# An antibody Fv at the helices and loops of a COMM domain-containing protein

A tyrosine in a loop of the target, a COMM domain-containing protein, offers a broad aromatic ring tipped with a hydroxyl. In the starting antibody Fv, side chains from both the heavy chain (HC) and the light chain (LC) gather around it.

Target: MQLHFTKDVLPDSVSTDFQNLNKLNEQQFLCLIEILFQFLLEPKETERFMQKLTEFAGQHGMSAGPLRNLMKSVLLVPQGALKKNLTTEQIREDLVTLGLYEDKSALFSQQWGEHYAALSRLAVGQTLMVNQLVDMEWKFGVTVGTSEIYKVGNIFLQLKLVVRKGNSTENIYMELTLPQFYNFLHEMERAKASMECFS

Starting Fv: VH: EVQLVQSGAEVKKPGASVKVSCKASGYTFTDYNIHWVRQAPGQGLEWIGYIDMFFGSTTYRRKFQGRVTMTADTSTSTVYMELSSLRSEDTAVYYCARAPNRHSPWSFDYWGQGTLVTVSS VL: DVQVTQSPSSLSASVGDRVTITCRSSQSVVRSRGKDLLSWYLHKPGKAPQLLIYEASTRASGVPDRFSGSGSGTDFTLTISSLQPEDFATYYCQQFYDNLFTFGQGTKVEIK

Predicted starting complex, target first:
Amino acid sequence: MQLHFTKDVLPDSVSTDFQNLNKLNEQQFLCLIEILFQFLLEPKETERFMQKLTEFAGQHGMSAGPLRNLMKSVLLVPQGALKKNLTTEQIREDLVTLGLYEDKSALFSQQWGEHYAALSRLAVGQTLMVNQLVDMEWKFGVTVGTSEIYKVGNIFLQLKLVVRKGNSTENIYMELTLPQFYNFLHEMERAKASMECFS
Amino acid sequence: EVQLVQSGAEVKKPGASVKVSCKASGYTFTDYNIHWVRQAPGQGLEWIGYIDMFFGSTTYRRKFQGRVTMTADTSTSTVYMELSSLRSEDTAVYYCARAPNRHSPWSFDYWGQGTLVTVSS
Amino acid sequence: DVQVTQSPSSLSASVGDRVTITCRSSQSVVRSRGKDLLSWYLHKPGKAPQLLIYEASTRASGVPDRFSGSGSGTDFTLTISSLQPEDFATYYCQQFYDNLFTFGQGTKVEIK
């Protein structure tokens, strides 16, 4: 089994879970997929997601436990597809390989395409938040020549970066030559522009 | 050996109910769904509905909605089909048949021997 | 509701004849992994139906090579290349769509 969204060997239960998804009619399937994509857009709302799955199961005369467990496997595809920046066609092909009927695979991939921009921006924002730059301080210095080893008027910068890691902050100290500092600023401006472009 | 053994023939009056059993053996009961199909005299095969062993849900053809109930007892590996408000046109041989609940759930590889239900006054 | 029509409704043939039965569905059959989900069954009076073909063209276990299936979408064919004495029976196609299962009306193959 060759998949685009992951290089890992998946448990057989993942394919089985996708095949059990085939048991939904078109209306049930589309409703469930909307619940899934709403969760992907608000991934901190895990309890709300599970509650909506329980309500869905009750409305359709299904056992809620099997449905909730099956949906954990279903989440692997869009999560992996975001990491690998898959095309709509690659996701559709993966779903067919996992055993989802071709009509349902097309519906899922269409919904992915409609939500992709928002999901992609959310994923980029979460990555940058893990090591969030909180503050930056700098000090300007000039070296002067010494007796035995001569250095003429080189400029250097002492940088203090305050970086948020979870609920704590860390200070990172570095000393840069002027060219190194300009390169550092360029990298930071590029990262900031990427965040604003995707938000 | 996969077997589906059904209960014996029944004679009923119009307006009564009938409950046909289908006992499965030789395979993991919960890996397969059980479907019910009937054939009236001189007629073709008619699908009635099924019970899904994964979700515990049932699906019935609209013609039978409200008159048919399918249940499963996993402790005895037995599925039941109850048809109520019987009419003379319900006279038929009733078959249970299994299909995988995944991989190939769209074809019936093993069938019961059939149960003749006769509705006459 | 999906309607499934077989043609012909009956036919007479001799041992050794090539027999062709068609099945037309009002809805395209469901596809899984490139396969159309249509099945063919053989049914003799007093016996349970027997699966012959599934996924439009795949023979079930123990089914002789003389049985073959073809077609896609809404139009399917069962072919018996050389009819044998045990092949005189009624044949049914069975379509699957939206978790509902529909049989064709049947084709009776009789000895000539």
């Amino acid at each position: 089994m060759q998949l685009h969204f992951t290089k890992d060997v998946l448990p057989d239960s993942v394919s089985t879970d996708f095949q059990n998804l085939n048991k939904l009619n078109e209306q049930q399937f589309l409703c469930l997929i909307e619940i899934l994509f709403q969760f992907l857009l608000e991934p901190k709302e895990t309890e709300r997601f599970m509650q909506k799955l329980t309500e869905f199961a009750g409305q359709h005369g299904m056992s809620a436990g099997p449905l909730r467990n099956l949906m954990k496997s279903v989440l692997l595809v869009p999560q992996g597809a975001l990491k690998k920046n898959l095309t709509t066609e690659q996701i559709r092909e993966d779903l067919v390989t996992l055993g989802l009927y071709e009509d349902k695979s097309a519906l899922f991939s269409q919904q992915w395409g409609e939500h992709y921009a928002a999901l992609s921006r959310l994923a980029v924002g979460q990555t940058l938040m893990v090591n969030q730059l909180v503050d930056m301080e700098w000090k300007f210095g000039v070296t002067v020549g010494t007796s035995e080893i001569y250095k003429v008027g080189n400029i250097f910068l002492q940088l203090k970066l305050v970086v948020r890691k979870g609920n704590s902050t860390e200070n990172i100290y570095m000393e840069l030559t002027l060219p190194q500092f300009y390169n550092f600023l360029h990298e930071m401006e590029r990262a900031k522009a990427s965040m604003e472009c995707f938000s | 050996e996969v077997q589906l053994v059904q209960s014996g023939a029944e004679v009923k009056k119009p307006g009564a109910s009938v409950k046909v059993s289908c006992k499965a053996s030789g395979y993991t009961f919960t890996d397969y769904n059980i479907h019910w199909v009937r054939q009236a005299p001189g007629q073709g095969l008619e699908w009635i509905g099924y019970i899904d062993m994964f979700f515990g849900s049932t699906t019935y053809r609209r013609k039978f909605q409200g008159r048919v109930t399918m249940t499963a007892d996993t402790s005895t590996s037995t599925v039941y089909m109850e048809l109520s408000s019987l009419r003379s046109e319900d006279t038929a041989v009733y078959y249970c048949a299994r299909a995988p609940n995944r991989h190939s759930p769209w074809s019936f590889d093993y069938w019961g021997q059939g149960t003749l239900v006769t509705v006459s006054s | 509701d999906v309607q499934v029509t077989q043609s012909p409704s009956s036919l007479s043939a001799s041992v050794g004849d090539r027999v062709t039965i068609t099945c037309r569905s009002s809805q395209s059959v469901v596809r899984s992994r490139g396969k159309d989900l249509l099945s063919w069954y053989l049914h003799k009076p007093g016996k349970a139906p027997q699966l012959l073909i599934y996924e439009a063209s795949t023979r079930a276990s123990g089914v002789p090579d003389r049985f073959s299936g073809s077609g896609s979408g809404t139009d399917f064919t069962l072919t018996i290349s050389s009819l044998q004495p045990e092949d005189f029976a009624t044949y049914y196609c069975q379509q699957f769509y939206d978790n509902l299962f529909t049989f064709g009306q049947g084709t009776k193959v009789e000895i000539k």

Numbering is sequential along each chain and follows no antibody scheme. The tyrosine is target Tyr101. Elsewhere, target Lys23 forms a salt bridge with HC Asp52, and HC Phe54 and Phe55 cover a largely nonpolar patch.

Nothing here is measured: all structures and binding outcomes are computed. Each variant is compared with its parent, the best design so far.

## The nonpolar patch and the Tyr101 loop

According to the model, HC Phe55Thr/HC Ser57Arg/LC Arg33His likely diminishes binding greatly. In the parent, HC Phe55 lies against target Lys23, Met62, Leu67 and Leu70, while HC Ser57 only grazes target Gly61. LC Arg33 meets target Val96 and hydrogen-bonds to the Thr97 backbone. The variant cannot be placed reliably. Threonine's small surface or histidine's short reach could be responsible, but the replacements are not separated.

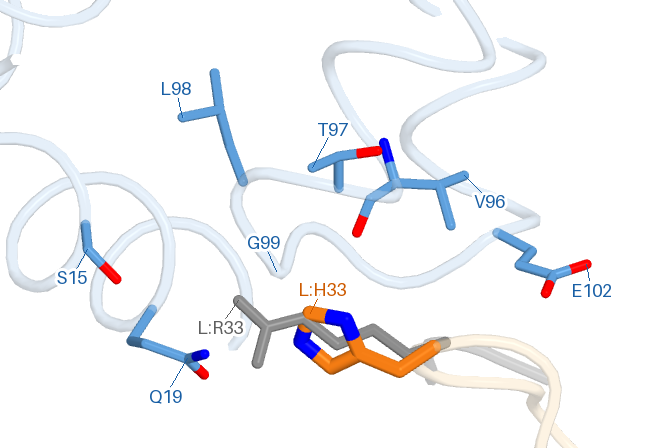
LC Arg33His near target Val96 and Thr97, with the old side chain gray, the new one orange and target residues blue. In every panel, a dashed line is a polar contact in that particular model; some don't hold up in repeat predictions, and the text doesn't count them.

With LC Phe96Gly applied, predicted binding is sharply reduced. The parent's ring, in CDR-L3, rests against target Tyr101, and no dependable complex emerges without it. Glycine removes that packing surface and may also loosen the loop.

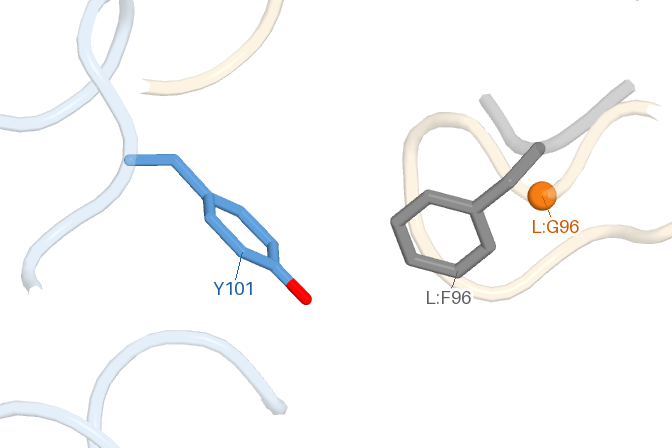
LC Phe96Gly beside target Tyr101, with the variant laid onto the parent's pose.

The LC Arg33Lys/LC Leu37Phe/LC Asn99His change seems to hurt modelled binding badly. In the parent, LC Arg33 bonds to the target Thr97 backbone, LC Leu37 touches target Tyr101, and LC Asn99 hydrogen-bonds to the backbone of target Lys23 and Leu24. The new contacts are uncertain. Lysine keeps the charge but loses arginine's bonding geometry, and either new ring might crowd its site.

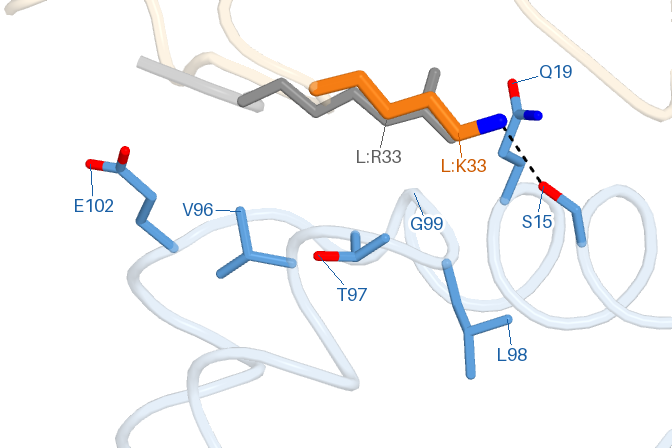
LC Arg33Lys near target Val96, Thr97 and Leu98.

Bearing HC His103Asn/LC Ser32Thr/LC Asp98Arg, the binder is expected to bind far less strongly. The parent's HC His103 packs and hydrogen-bonds with target Gln19, and LC Ser32 adjoins target Tyr101. LC Asp98 touches target Asn25 and bonds to the Glu26 backbone. Arginine cannot accept a hydrogen bond as aspartate does, but with no trustworthy structure, this is only one possible cause.

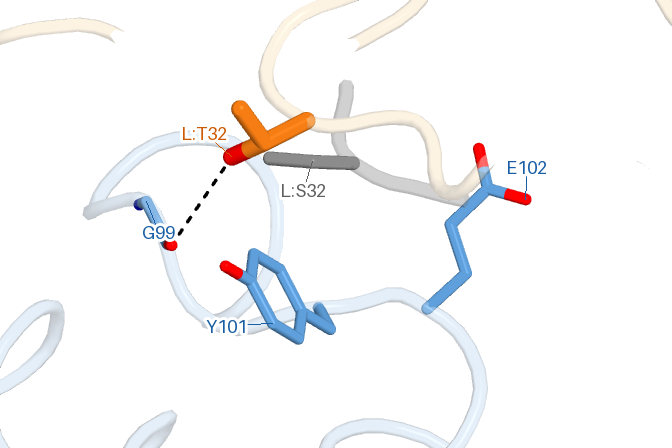
LC Ser32Thr beside target Gly99, Tyr101 and Glu102.

If LC Ser32Arg is made alone, predicted binding goes down steeply. The small CDR-L1 serine fits against target Tyr101, whereas the arginine variant has no well-defined placement. Space here may be tight, which would also fit the preceding threonine variant. The starting design remains the parent.

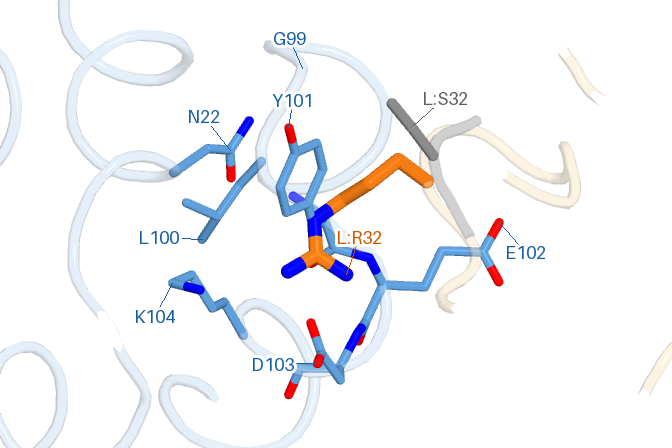
LC Ser32Arg laid onto the parent's pose, near target Asn22, Tyr101 and Glu102.

## Around target Lys23 and Glu102

HC Asn33Asp/LC Arg31Lys/LC Leu100Val strengthens computed binding greatly. HC Asn33, in CDR-H1, barely reaches target Lys23, but aspartate forms a salt bridge with it. LC Lys31 keeps the backbone hydrogen bond and packing with target Glu102 while losing arginine's salt bridge. LC position 100 has no steady target contact before or after, and HC Phe55 gains packing against target Asn20. The new charge pair is a plausible source of the gain, though it is not tested alone. All three replacements carry forward.

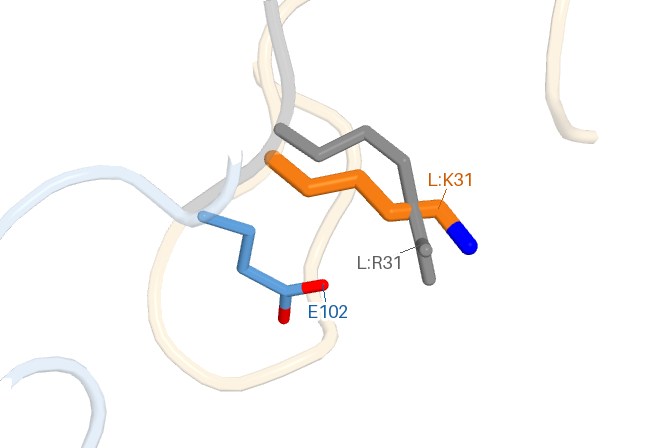
LC Arg31Lys beside target Glu102.

From the model's account, HC Asp33Ser/HC Phe55Leu/LC Asn99His likely diminishes binding severely. Serine cannot keep the salt bridge to target Lys23. Leucine offers less surface to target Met62, Leu67 and Leu70, and histidine may disrupt the bond from LC position 99 to the target Lys23 backbone. Any of these could matter, and the variant yields no reliable geometry to decide among them.

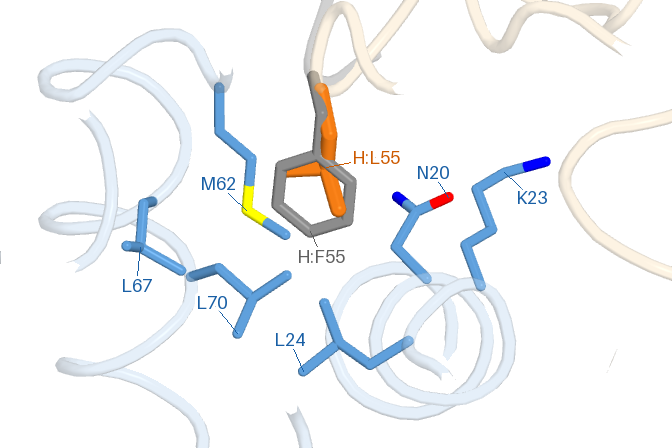
HC Phe55Leu among target Asn20, Met62, Leu67 and Leu70.

With HC Phe54Leu/LC Lys31Tyr/LC Asp98Lys applied, binding is expected to be much reduced. The parent's HC Phe54 covers target Asn20, Pro66 and Leu70, LC Lys31 lies along target Glu102, and LC Asp98 bonds to the target Glu26 backbone. How the variant sits is unresolved. It shrinks a nonpolar side chain, removes a positive charge near a glutamate and loses a hydrogen-bond acceptor, each a possible cost.

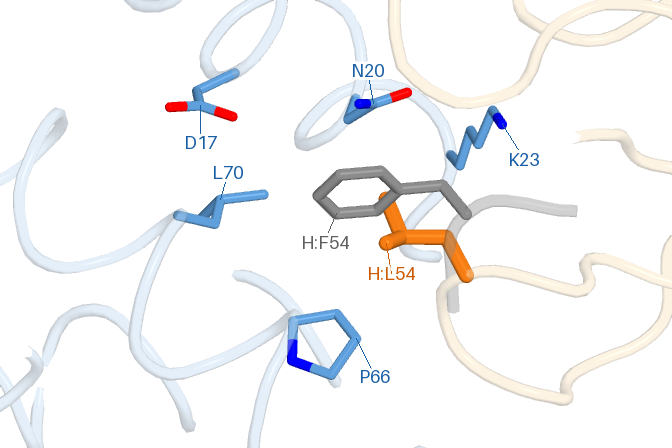
HC Phe54Leu near target Asn20, Pro66 and Leu70.

## CDR-H3 and the light-chain loops

The HC Pro100Leu change seems to help predicted binding. Neither residue holds a steady target contact, but HC His103, further along CDR-H3, now packs against target Thr16. Releasing proline's backbone constraint may let the loop settle differently. Leucine is kept in the new parent.

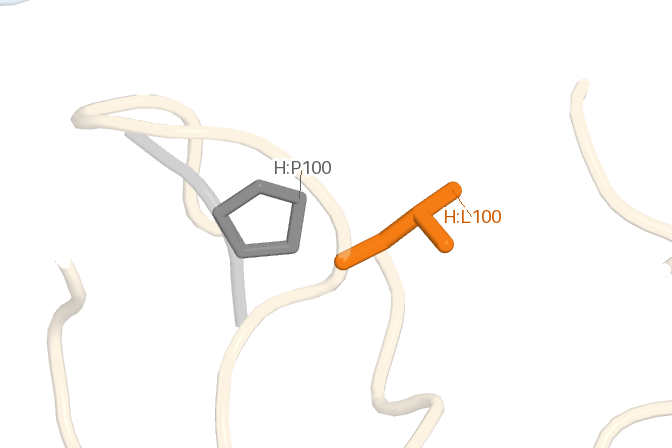
HC Pro100Leu, with the old binder laid onto the new pose and no target residue close enough to draw.

Bearing HC Ser104Leu/HC Trp106Glu/LC Tyr97Asp, the binder has about the same computed binding strength. HC Leu104 packs against target Gln19, which serine only brushes, while HC Glu106 gives up most of tryptophan's contact with target Tyr101. LC position 97 makes no lasting contact in either form. A gain and a loss may cancel, or each may be small. The parent is retained.

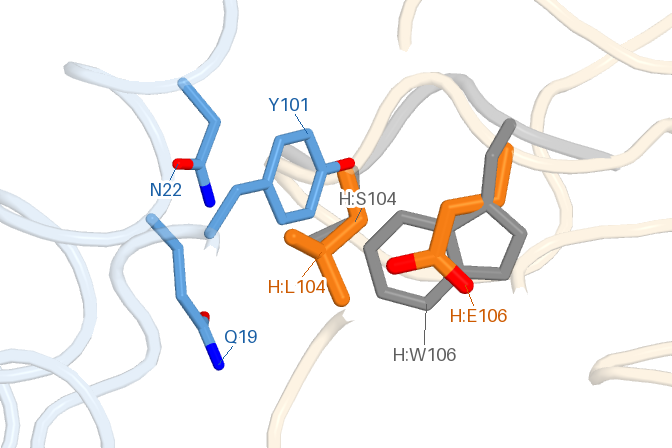
HC Ser104Leu/HC Trp106Glu with target Gln19, Asn22 and Tyr101.

If LC Asp98Leu is made, modelled binding drops a long way. Aspartate touches target Asn25 and hydrogen-bonds to the Glu26 backbone, while the leucine variant finds no convincing pose. Leucine is similar in size but its side chain accepts no hydrogen bond. This suggests that the carboxylate matters, in keeping with the earlier variants carrying arginine or lysine here.

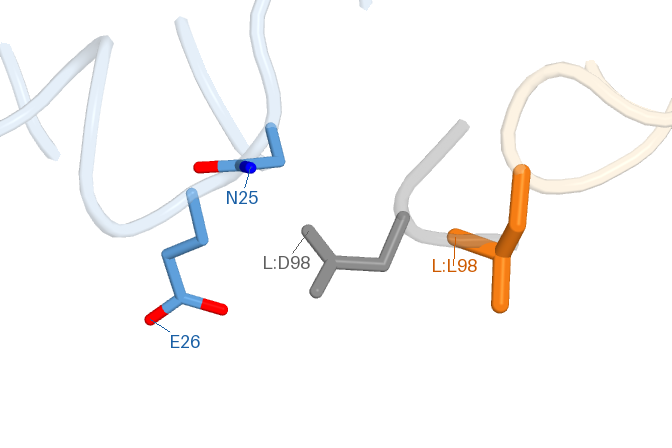
LC Asp98Leu beside target Asn25 and Glu26.

LC Arg33Ile weakens predicted binding markedly. The hydrogen bond to the target Thr97 backbone disappears, and isoleucine leans on target Tyr101 instead. LC Val30 loses that tyrosine, and HC Phe55 loses packing with target Leu67 and a hydrogen bond to target Ser63. New packing, of HC Arg102 with target Thr16 and HC Trp106 with target Asn22 and Lys23, apparently does not compensate. Arginine's long polar reach may help align the wider interface.

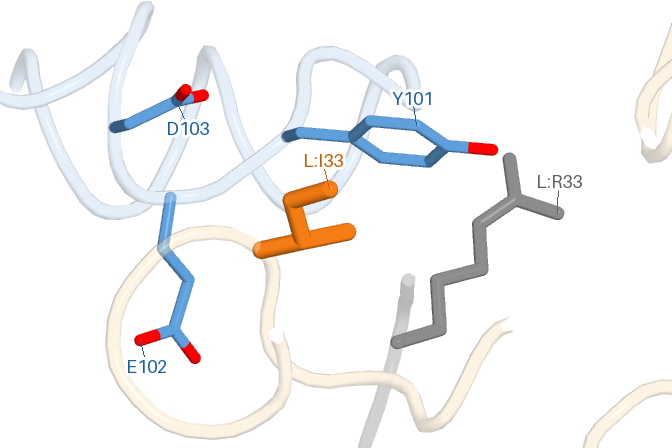
LC Arg33Ile near target Tyr101, Glu102 and Asp103, with the old binder laid onto the new pose.

By the model's estimate, HC Ser104Tyr likely diminishes binding greatly. Serine skims target Gln19 and Lys23, whereas tyrosine finds no steady contact. Hydrogen bonds appear from HC His103 to target Asp12, LC Ser32 to the target Gly99 backbone, and LC Arg33 to target Ser15, but the LC Gly34 backbone loses its bond to target Glu102. Since leucine is tolerated here in combination, the larger, rigid ring may be forcing a less favorable arrangement.

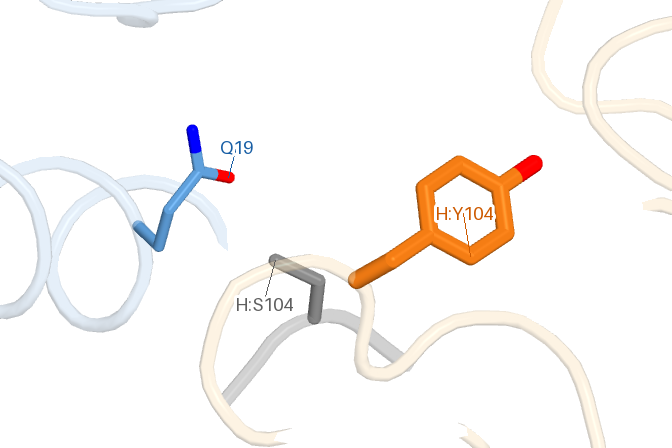
HC Ser104Tyr near target Gln19.

The LC Phe101Leu change seems to help computed binding. This CDR-L3 position has no steady target contact with either side chain. HC Trp106 gains packing against target Lys23 and a hydrogen bond to target Tyr101, while packing is lost between HC His103 and target Thr16, and between LC Asp98 and target Asn25. The benefit is presumably indirect, perhaps through repacking within the Fv. The replacement is kept.

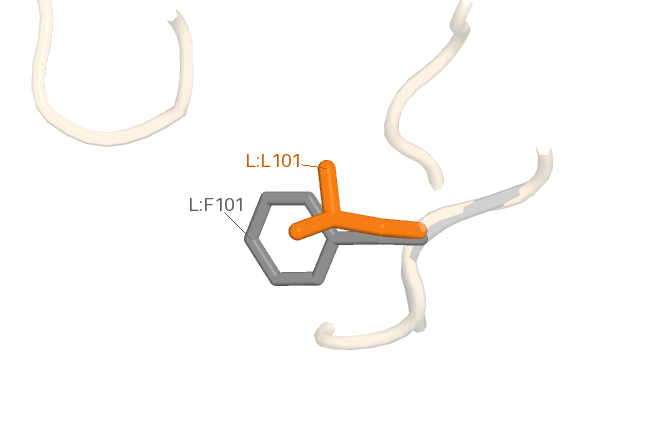
LC Phe101Leu, with no target residue close enough to draw.

## The whole interface

The best design overall carries HC Asn33Asp/HC Pro100Leu/LC Arg31Lys/LC Leu100Val/LC Phe101Leu. It is predicted to bind far better than the start, with a confidently modelled interface.

Final Fv: VH: EVQLVQSGAEVKKPGASVKVSCKASGYTFTDYDIHWVRQAPGQGLEWIGYIDMFFGSTTYRRKFQGRVTMTADTSTSTVYMELSSLRSEDTAVYYCARALNRHSPWSFDYWGQGTLVTVSS VL: DVQVTQSPSSLSASVGDRVTITCRSSQSVVKSRGKDLLSWYLHKPGKAPQLLIYEASTRASGVPDRFSGSGSGTDFTLTISSLQPEDFATYYCQQFYDNVLTFGQGTKVEIK

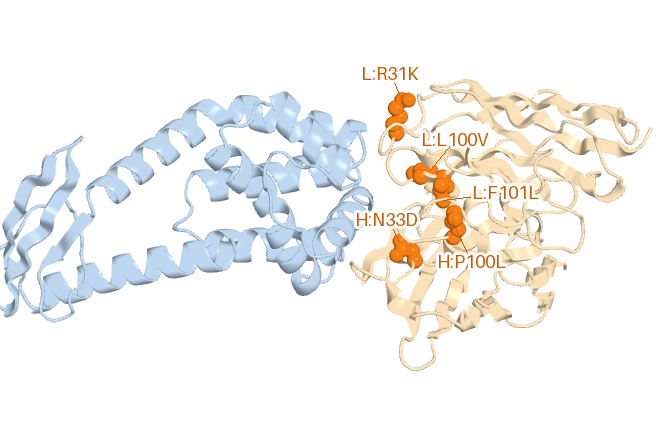
The final complex, with the target pale blue, the binder pale orange and side chains that differ from the start as orange spheres.

The predictions favor carboxylates at HC 33 and 52 around target Lys23, and phenylalanines at HC 54 and 55 over the nonpolar patch, although these preferences rest on contacts and combined replacements. Single replacements support an aromatic ring at LC 96 and a small serine at LC 32 against target Tyr101. They also support LC Arg33 and LC Asp98 as hydrogen-bond partners for the target backbone, a role LC Asn99 appears to share. Away from direct contact, leucine is favored at HC 100 and LC 101.

The changes to avoid, by the same predictions, are nonpolar replacements at LC 33 or 98, removal of the ring at LC 96, a long charged side chain at LC 32 and a bulky aromatic one at HC 104.